Side-chain replacements in a minibinder against a Micromonospora flavin reductase

The surface that the binder came to cover is a mostly helical patch of a flavin reductase from Micromonospora, where valines and an isoleucine lie among arginines and other polar residues. The target sequence may represent just one domain of the protein.

Target sequence: MGDYPALHAPSRPDWACTVCGDEWPCPTRKRQLVELFGGNVRALVGYLRPYLVVANTELGRLSTRQVVERFIGWCARPPRGGWGGRVRKRQV

Starting binder, a helical minibinder of 73 residues: SRRRRLLRAARRILRAKSKRERKRLSREFEREFPGEKRIADLADALAEALPDLTPEERDETFEYAFDAIMAAQ

Here is the predicted structure of the unmutated complex.
């Protein structure tokens, strides 16, 4: 039995990932979504719109700008590669 | 209707051609519609965050979130 991709879904109303505990969408879910939509930003944004709507009503401590950036803004600059996370590296 | 006026005014923010114009339109919006700052912020945030989307895609995303804000009030 190979490792299956765990469902990185949001818990509500706190919007933490049910698997890793990071803010949803977590880094793992972002990579999965980029791969799933093959770099089609329009389709990816369409998938995330319902989540943005609900999260905007539930994450009241965040500004509207922060919610938009968290859920939608990253789609214009998707993670490179789509699979292998990189540990943060010092830039030279 | 108030909803239609809000939507029309916020779309001007969303479609502004520069950051300076967006800020000007946001201030005008807040004067015309006191208490509706979240709507102006939504339009400004989307315009800044998604420059690569078509105008139609930005409008659709804005309207989804706009409806949620209006329903929560």
């Amino acid at each position: 039995m190979g490792d299956y991709p765990a469902l990185h879904a949001p818990s509500r109303p706190d919007w933490a990932c049910t698997v890793c505990g990071d803010e949803w969408p977590c880094p793992t879910r972002k990579r999965q979504l980029v791969e799933l939509f093959g770099g089609n930003v329009r389709a990816l944004v369409g998938y995330l719109r319902p989540y943005l709507v609900v999260a905007n009503t539930e994450l009241g401590r965040l500004s509207t700008r922060q919610v938009v950036e968290r859920f939608i803004g990253w789609c214009a600059r998707p993670p490179r590669g789509g699979w292998g996370g990189r540990v943060r590296k010092r830039q030279v | 209707s108030r909803r239609r006026r809000l939507l029309r005014a916020a779309r001007r923010i969303l479609r502004a051609k520069s950051k300076r114009e967006r800020k000007r339109l946001s201030r005008e919006f807040e004067r015309e519609f006191p208490g509706e700052k979240r709507i102006a912020d939504l339009a400004d945030a989307l315009a800044e965050a998604l420059p690569d989307l078509t105008p139609e895609e930005r409008d659709e995303t804005f309207e989804y979130a706009f409806d949620a804000i209006m329903a929560a009030q």

Every structure and effect described here came from a computational prediction of the interface, not from measurement. Each step made replacements in the baseline, the best binder up to that point, and was compared with it. The first baseline was the starting design, which the prediction could not place on the target with confidence.

The first step, R38->I in the binder's third helix, was computed to be unfavorable. It exchanged a long, positively charged side chain for a branched hydrophobic one. Neither version had a reliable position on the target, so no contact could account for the difference, and the arginine stayed.

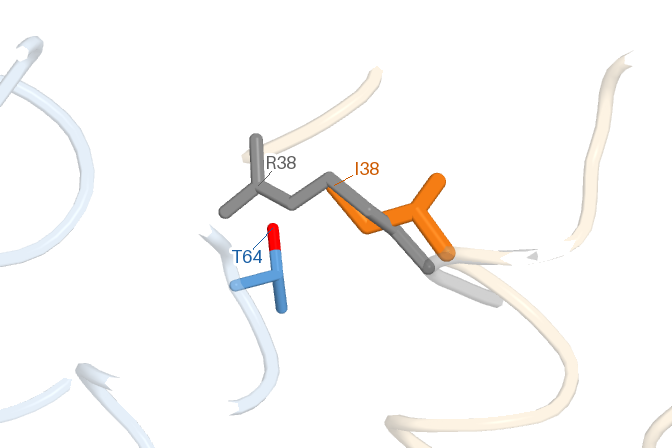
R38->I near target T64, with the old binder laid onto the new pose; as in all close-ups, the old side chain is gray, the new one orange and the target's residues blue. Throughout, dashed lines are the polar contacts of just the one model drawn; only those that persist from model to model count as bonds in the text.

With I69->V, in the fourth helix, the modelled interface deteriorated. Valine is only a methylene group smaller than isoleucine, but with the binder's placement still uncertain, the loss could not be traced to the interface. The isoleucine was kept.

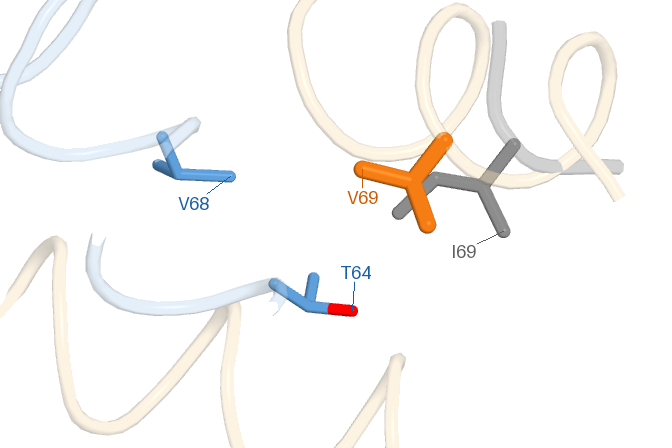
I69->V near target T64 and V68, with the old binder laid onto the new pose.

D41->N was predicted to destabilize the complex. The replacement removed a negative charge from the third helix while preserving the side chain's shape. That might matter beside an arginine-bearing surface, though there was no trustworthy pose in which to check it, and it was dropped.

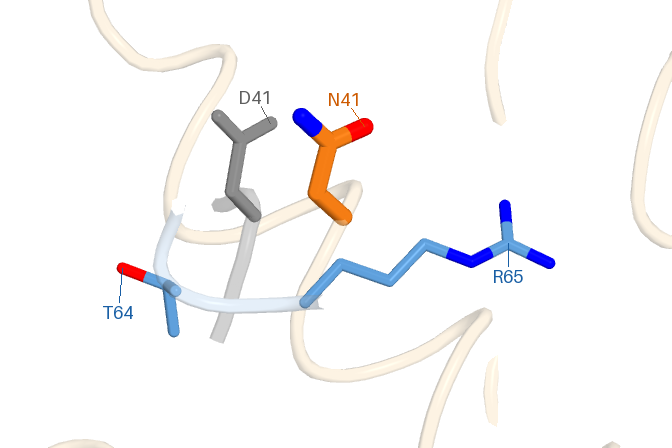
D41->N with target T64 and R65.

Computed binding also went down with D41->T + L42->I + A45->S. These changes to the third helix introduced β-branched side chains and a serine, all less suited to a helix than leucine or alanine. The binder still had no settled position, and the starting design remained the baseline.

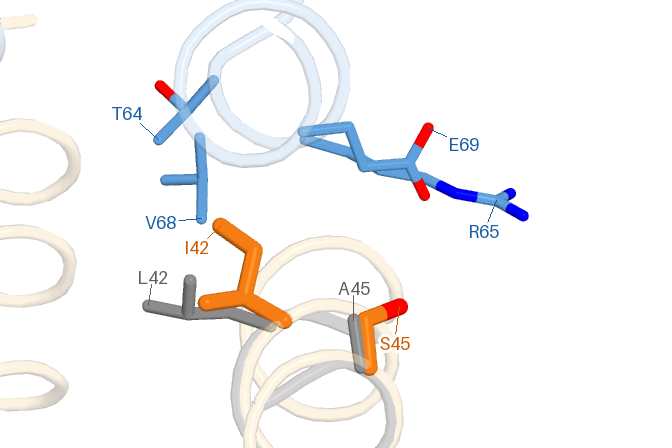
L42->I and A45->S near target T64, R65, V68 and E69, with the old binder laid onto the new pose.

The combination D41->E + T61->R + A68->Y was computed to be unfavorable. It lengthened the acid in the third helix and put much larger side chains into the fourth. No dependable pose emerged, so the cause stayed unclear and the set was discarded.

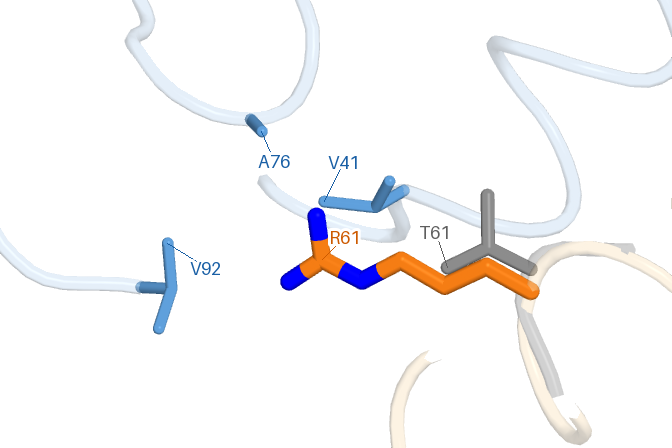
T61->R near target V41, A76 and V92, with the old binder laid onto the new pose.

With L7->R + D41->E + A49->F, the modelled interface improved, and the binder now took up a defined position. Its new F49, in the third helix, lay against target R65, E69 and G73. Glycine leaves an open spot on a helix surface, which an aromatic ring can plausibly cover. Binder E41 made a hydrogen bond to the backbone of target T64, while binder R7, in the first helix, had no consistent contact with the target.

Because the replacements came together, none could be given the credit, and D41->E had just appeared in an unfavorable set. All three were carried into the new baseline.

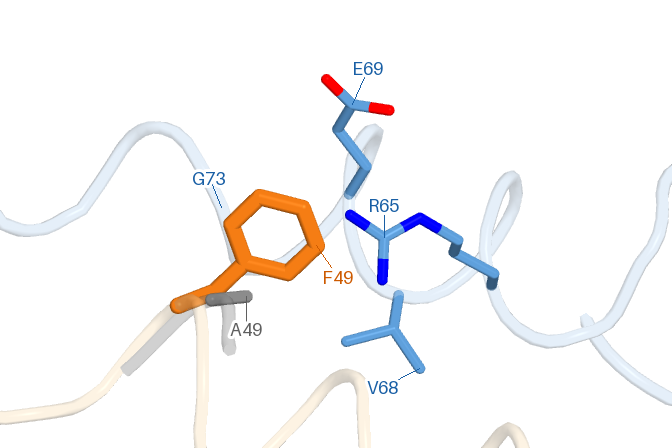
A49->F with target R65, V68, E69 and G73.

Shortening an acid in the fourth helix, E60->D, was predicted to destabilize the complex. The glutamate had rested against target R49 and formed a salt bridge with it. The aspartate paired with target R42 instead, and held target R49 by a backbone hydrogen bond.

Binder T61 gained contact with target V45, but binder L50 lost it, and binder R38 gave up its hydrogen bonding to target N56. The shorter reach seemed to shift the fit along the interface, and the glutamate was retained.

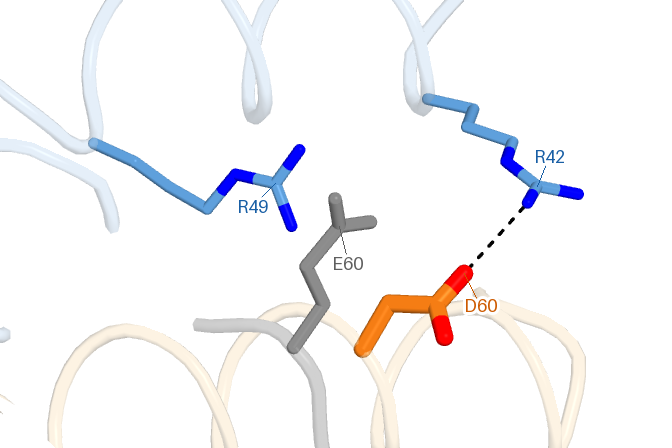
E60->D with target R42 and R49.

Next, L50->Q + L53->M + Y64->W lowered computed binding, and the pose became uncertain again. In the baseline, the loop between the binder's third and fourth helices had set L50 against target V45 and I72, and L53 against target R42 and V45. Binder Y64 had leaned on target R49. A polar glutamine on that hydrophobic patch or a bulky tryptophan could each have been the trouble, but they were not separated. The baseline stood.

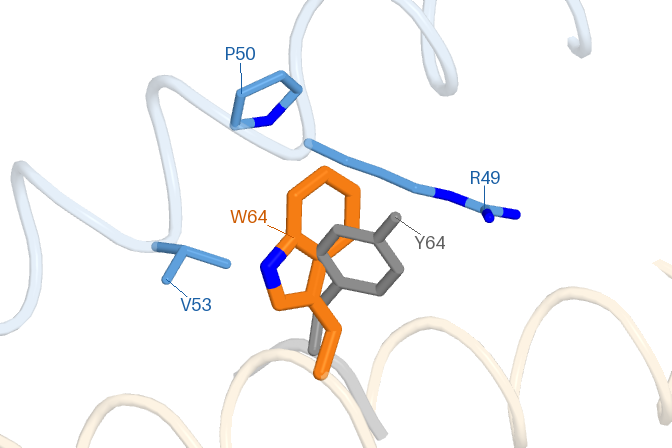
Y64->W with target R49, P50 and V53.

Y64->P, in the fourth helix, was computed to be strongly favorable. Where the tyrosine had touched only target R49, the proline fitted against both target R49 and V53. The third helix adjusted too. Binder R38 lost a hydrogen bond to target N56 but settled onto target T64, and binder E41 gained contact with target R65, including a hydrogen bond to its backbone.

Proline usually disrupts a helix. Here its compact ring may have let the binder sit closer, or a bend in the helix may have suited the surface. This variant became the baseline.

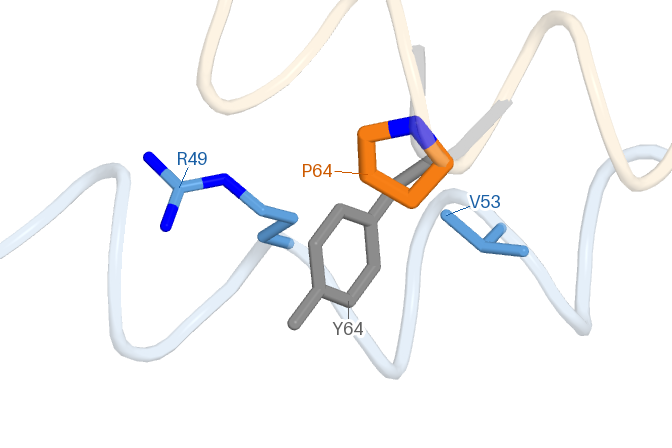
Y64->P with target R49 and V53.

E41->D, a return to the starting residue, left computed binding essentially unchanged. The glutamate had lain along target T64 and R65 and hydrogen-bonded to their backbone, at the start of a target helix. The aspartate only rested against target R65. Those hydrogen bonds were therefore apparently dispensable, at least while an acid remained here. With nothing gained, the baseline kept its glutamate.

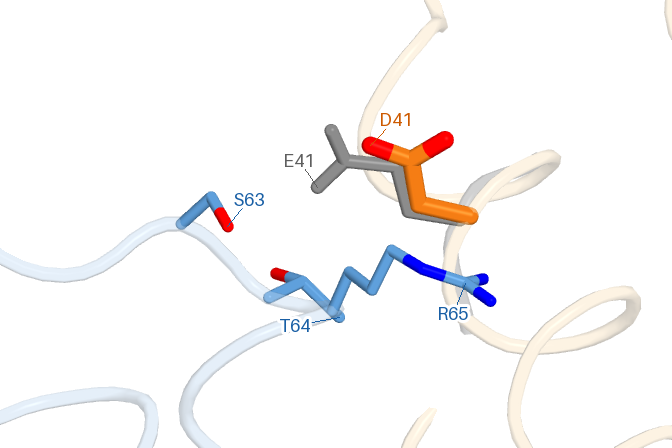
E41->D with target S63, T64 and R65.

The modelled interface deteriorated with E41->N + P51->G + E60->D. Binder N41 kept only a contact with target T64. In the baseline, binder E60 now formed salt bridges with both target R42 and R49, whereas D60 retained just the backbone hydrogen bond to target R49. Loop position 51 of the binder stayed clear of the target with either residue.

Packing was also lost between binder R38 and target T64, binder L53 and target R42, and binder T61 and target R49. The result agreed with the earlier cost of E60->D, though the other replacements may have contributed. None was kept.

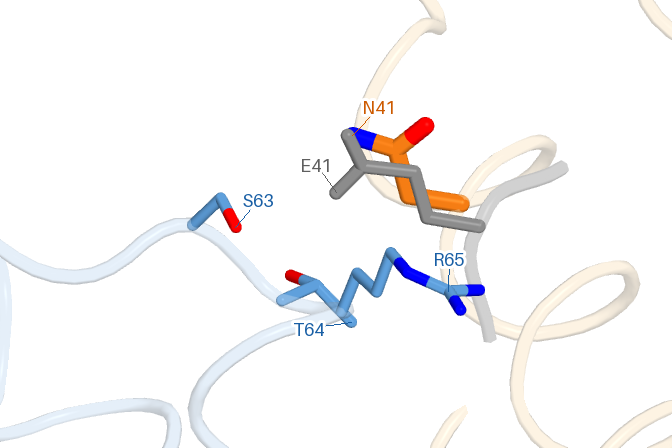
E41->N with target S63, T64 and R65.

L42->M + E57->M + E60->K was predicted to destabilize the complex. Binder M42 reached further than the leucine, adding target N56 and V68 to its contact with target T64. In the fourth helix, however, binder M57 lay on target R42 without the former salt bridge, and binder K60 put a positive charge where an acid had paired with target R42 and R49.

Elsewhere, binder R38 regained target N56 and binder F49 touched target R65, while binder E41 let go of target R65 and binder L46 of target V68. The lost charge pairs probably outweighed the added packing, and the set was rejected.

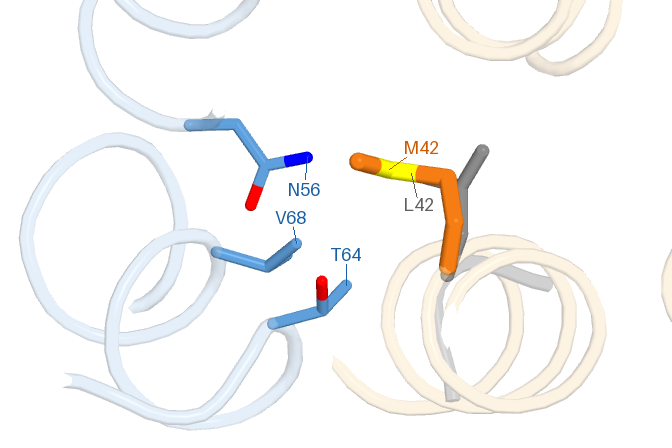
L42->M with target N56, T64 and V68.

Computed binding went down with F49->K. In this baseline the phenylalanine covered target V68, E69 and G73. The lysine still touched target G73 and made a salt bridge with target E69, but it left target V68 and came near the like charge of target R77. Binder R38 and L46 also lost their packing on target T64 and V68, respectively. This spot appeared to prefer a broad nonpolar face to a charge pair, so the phenylalanine stayed.

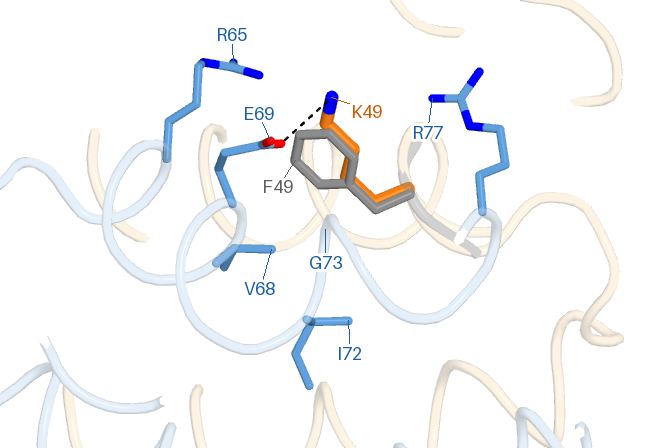
F49->K with target R65, V68, E69, I72, G73 and R77.

For A45->L + F49->N + D52->N, the modelled interface deteriorated sharply, and the binder could no longer be placed reliably. Binder A45 had been tucked against target R65 and V68, where a leucine may not fit, and the asparagine at binder position 49 removed the aromatic ring. Binder D52, in the loop, had made no lasting contact. Crowding and the missing ring were both plausible causes, and the baseline was unchanged.

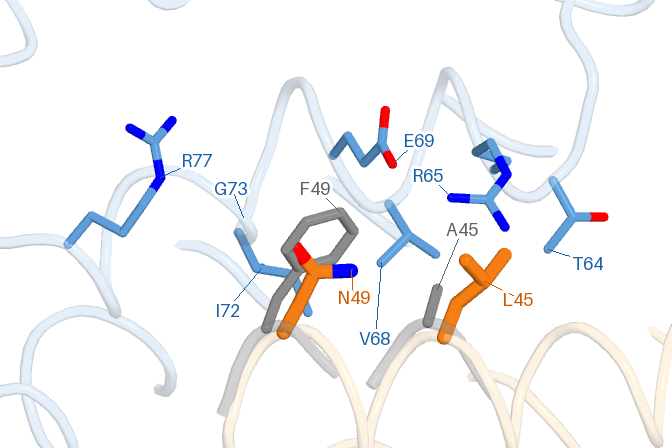
F49->N and A45->L with target T64, R65, V68, E69, I72, G73 and R77.

E41->L + T61->Y + A65->Y was computed to be strongly unfavorable, again leaving no credible pose. The leucine removed the acid beside target T64 and R65. Binder T61 had packed against and hydrogen-bonded to target R49, and binder A65 had only grazed target V53. Tyrosines there may have held the fourth helix away from the target, but the effects could not be told apart. These replacements were set aside.

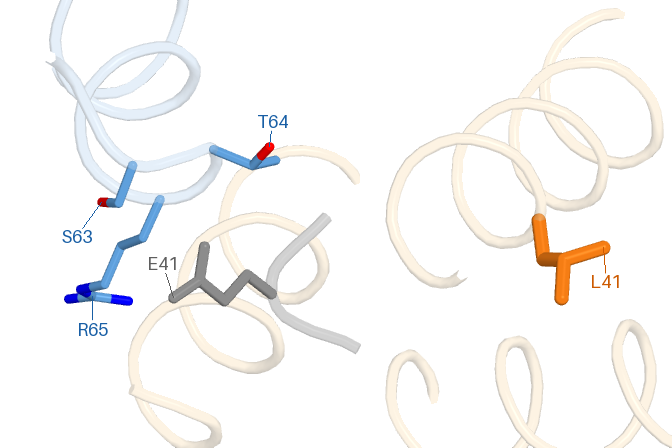
E41->L with target S63, T64 and R65, with the variant laid onto the earlier design's pose.

With P64->L, computed binding fell steeply. The leucine kept contact with target R49 but not with target V53. Binder E60 gained packing on target R49 while losing its salt bridge to target R42. Binder R38 came off target T64, and binder E41 lost its hydrogen bond to the backbone of target R65. Much of what had arrived with the proline was undone, suggesting that its small size or backbone geometry mattered more than hydrophobicity. The proline was retained.

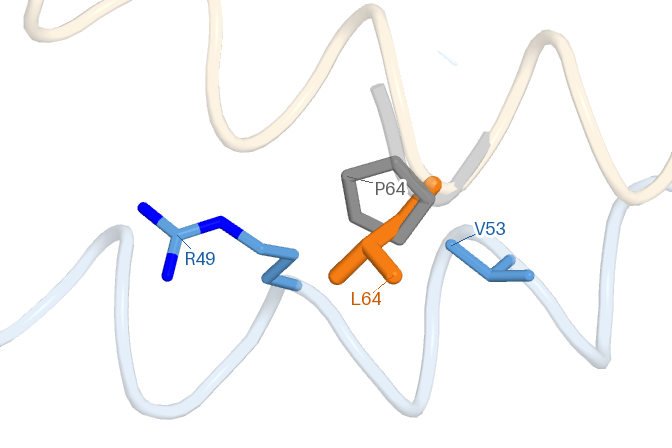
P64->L with target R49 and V53.

E41->I was predicted to destabilize the complex severely, and no well-defined pose remained. Isoleucine has neither the charge nor the hydrogen-bonding ability that the glutamate had presented to target T64 and R65. Since aspartate had been tolerated, the likely preference was for a negative charge near the arginine and the start of the target helix, although β-branching may have added to the cost. The glutamate stayed.

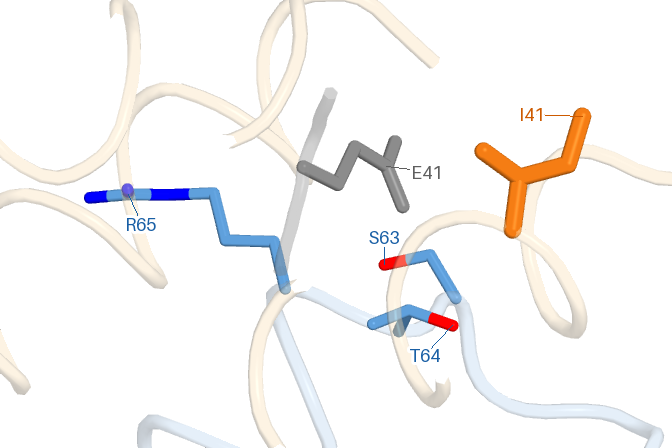
E41->I with target S63, T64 and R65, with the variant laid onto the earlier design's pose.

The best design overall was thus the starting binder with L7->R + D41->E + A49->F + Y64->P. Its interface was predicted with confidence and was computed to be far more favorable than that of the start.

Final sequence: SRRRRLRRAARRILRAKSKRERKRLSREFEREFPGEKRIAELADALAEFLPDLTPEERDETFEPAFDAIMAAQ

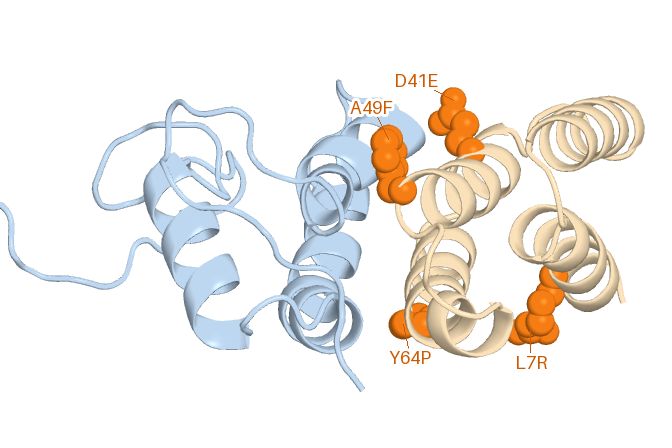
The whole final complex, with the target in pale blue, the binder in pale orange and the side chains that differ from the start as orange spheres.

For this target, the predictions favored acids facing the arginines and nonpolar side chains covering the surface between them. On the binder's third helix, that meant glutamate or aspartate at position 41 beside target T64 and R65, and phenylalanine at 49 over target V68, E69 and G73. On the fourth, it meant glutamate at 60, reaching target R42 and R49, and proline at 64 against target R49 and V53.

Other positions supported the modelled interface but were less directly tested. Binder D44 and E48 paired with target R65, binder E57 with target R42, and binder T61 hydrogen-bonded to target R49. Binder R38 and L42 lay on target T64, binder A45 and L46 on target V68, binder L50 on target V45 and I72, and binder L53 on target R42.

The predictions argued against a branched hydrophobic residue at binder position 41, lysine at 49, a shorter acid at 60, and leucine or tyrosine at 64. More tentatively, from combined replacements, they disfavored removing the acids at binder positions 57 and 60, a polar residue at 50, and added bulk at 45, 61 or 65.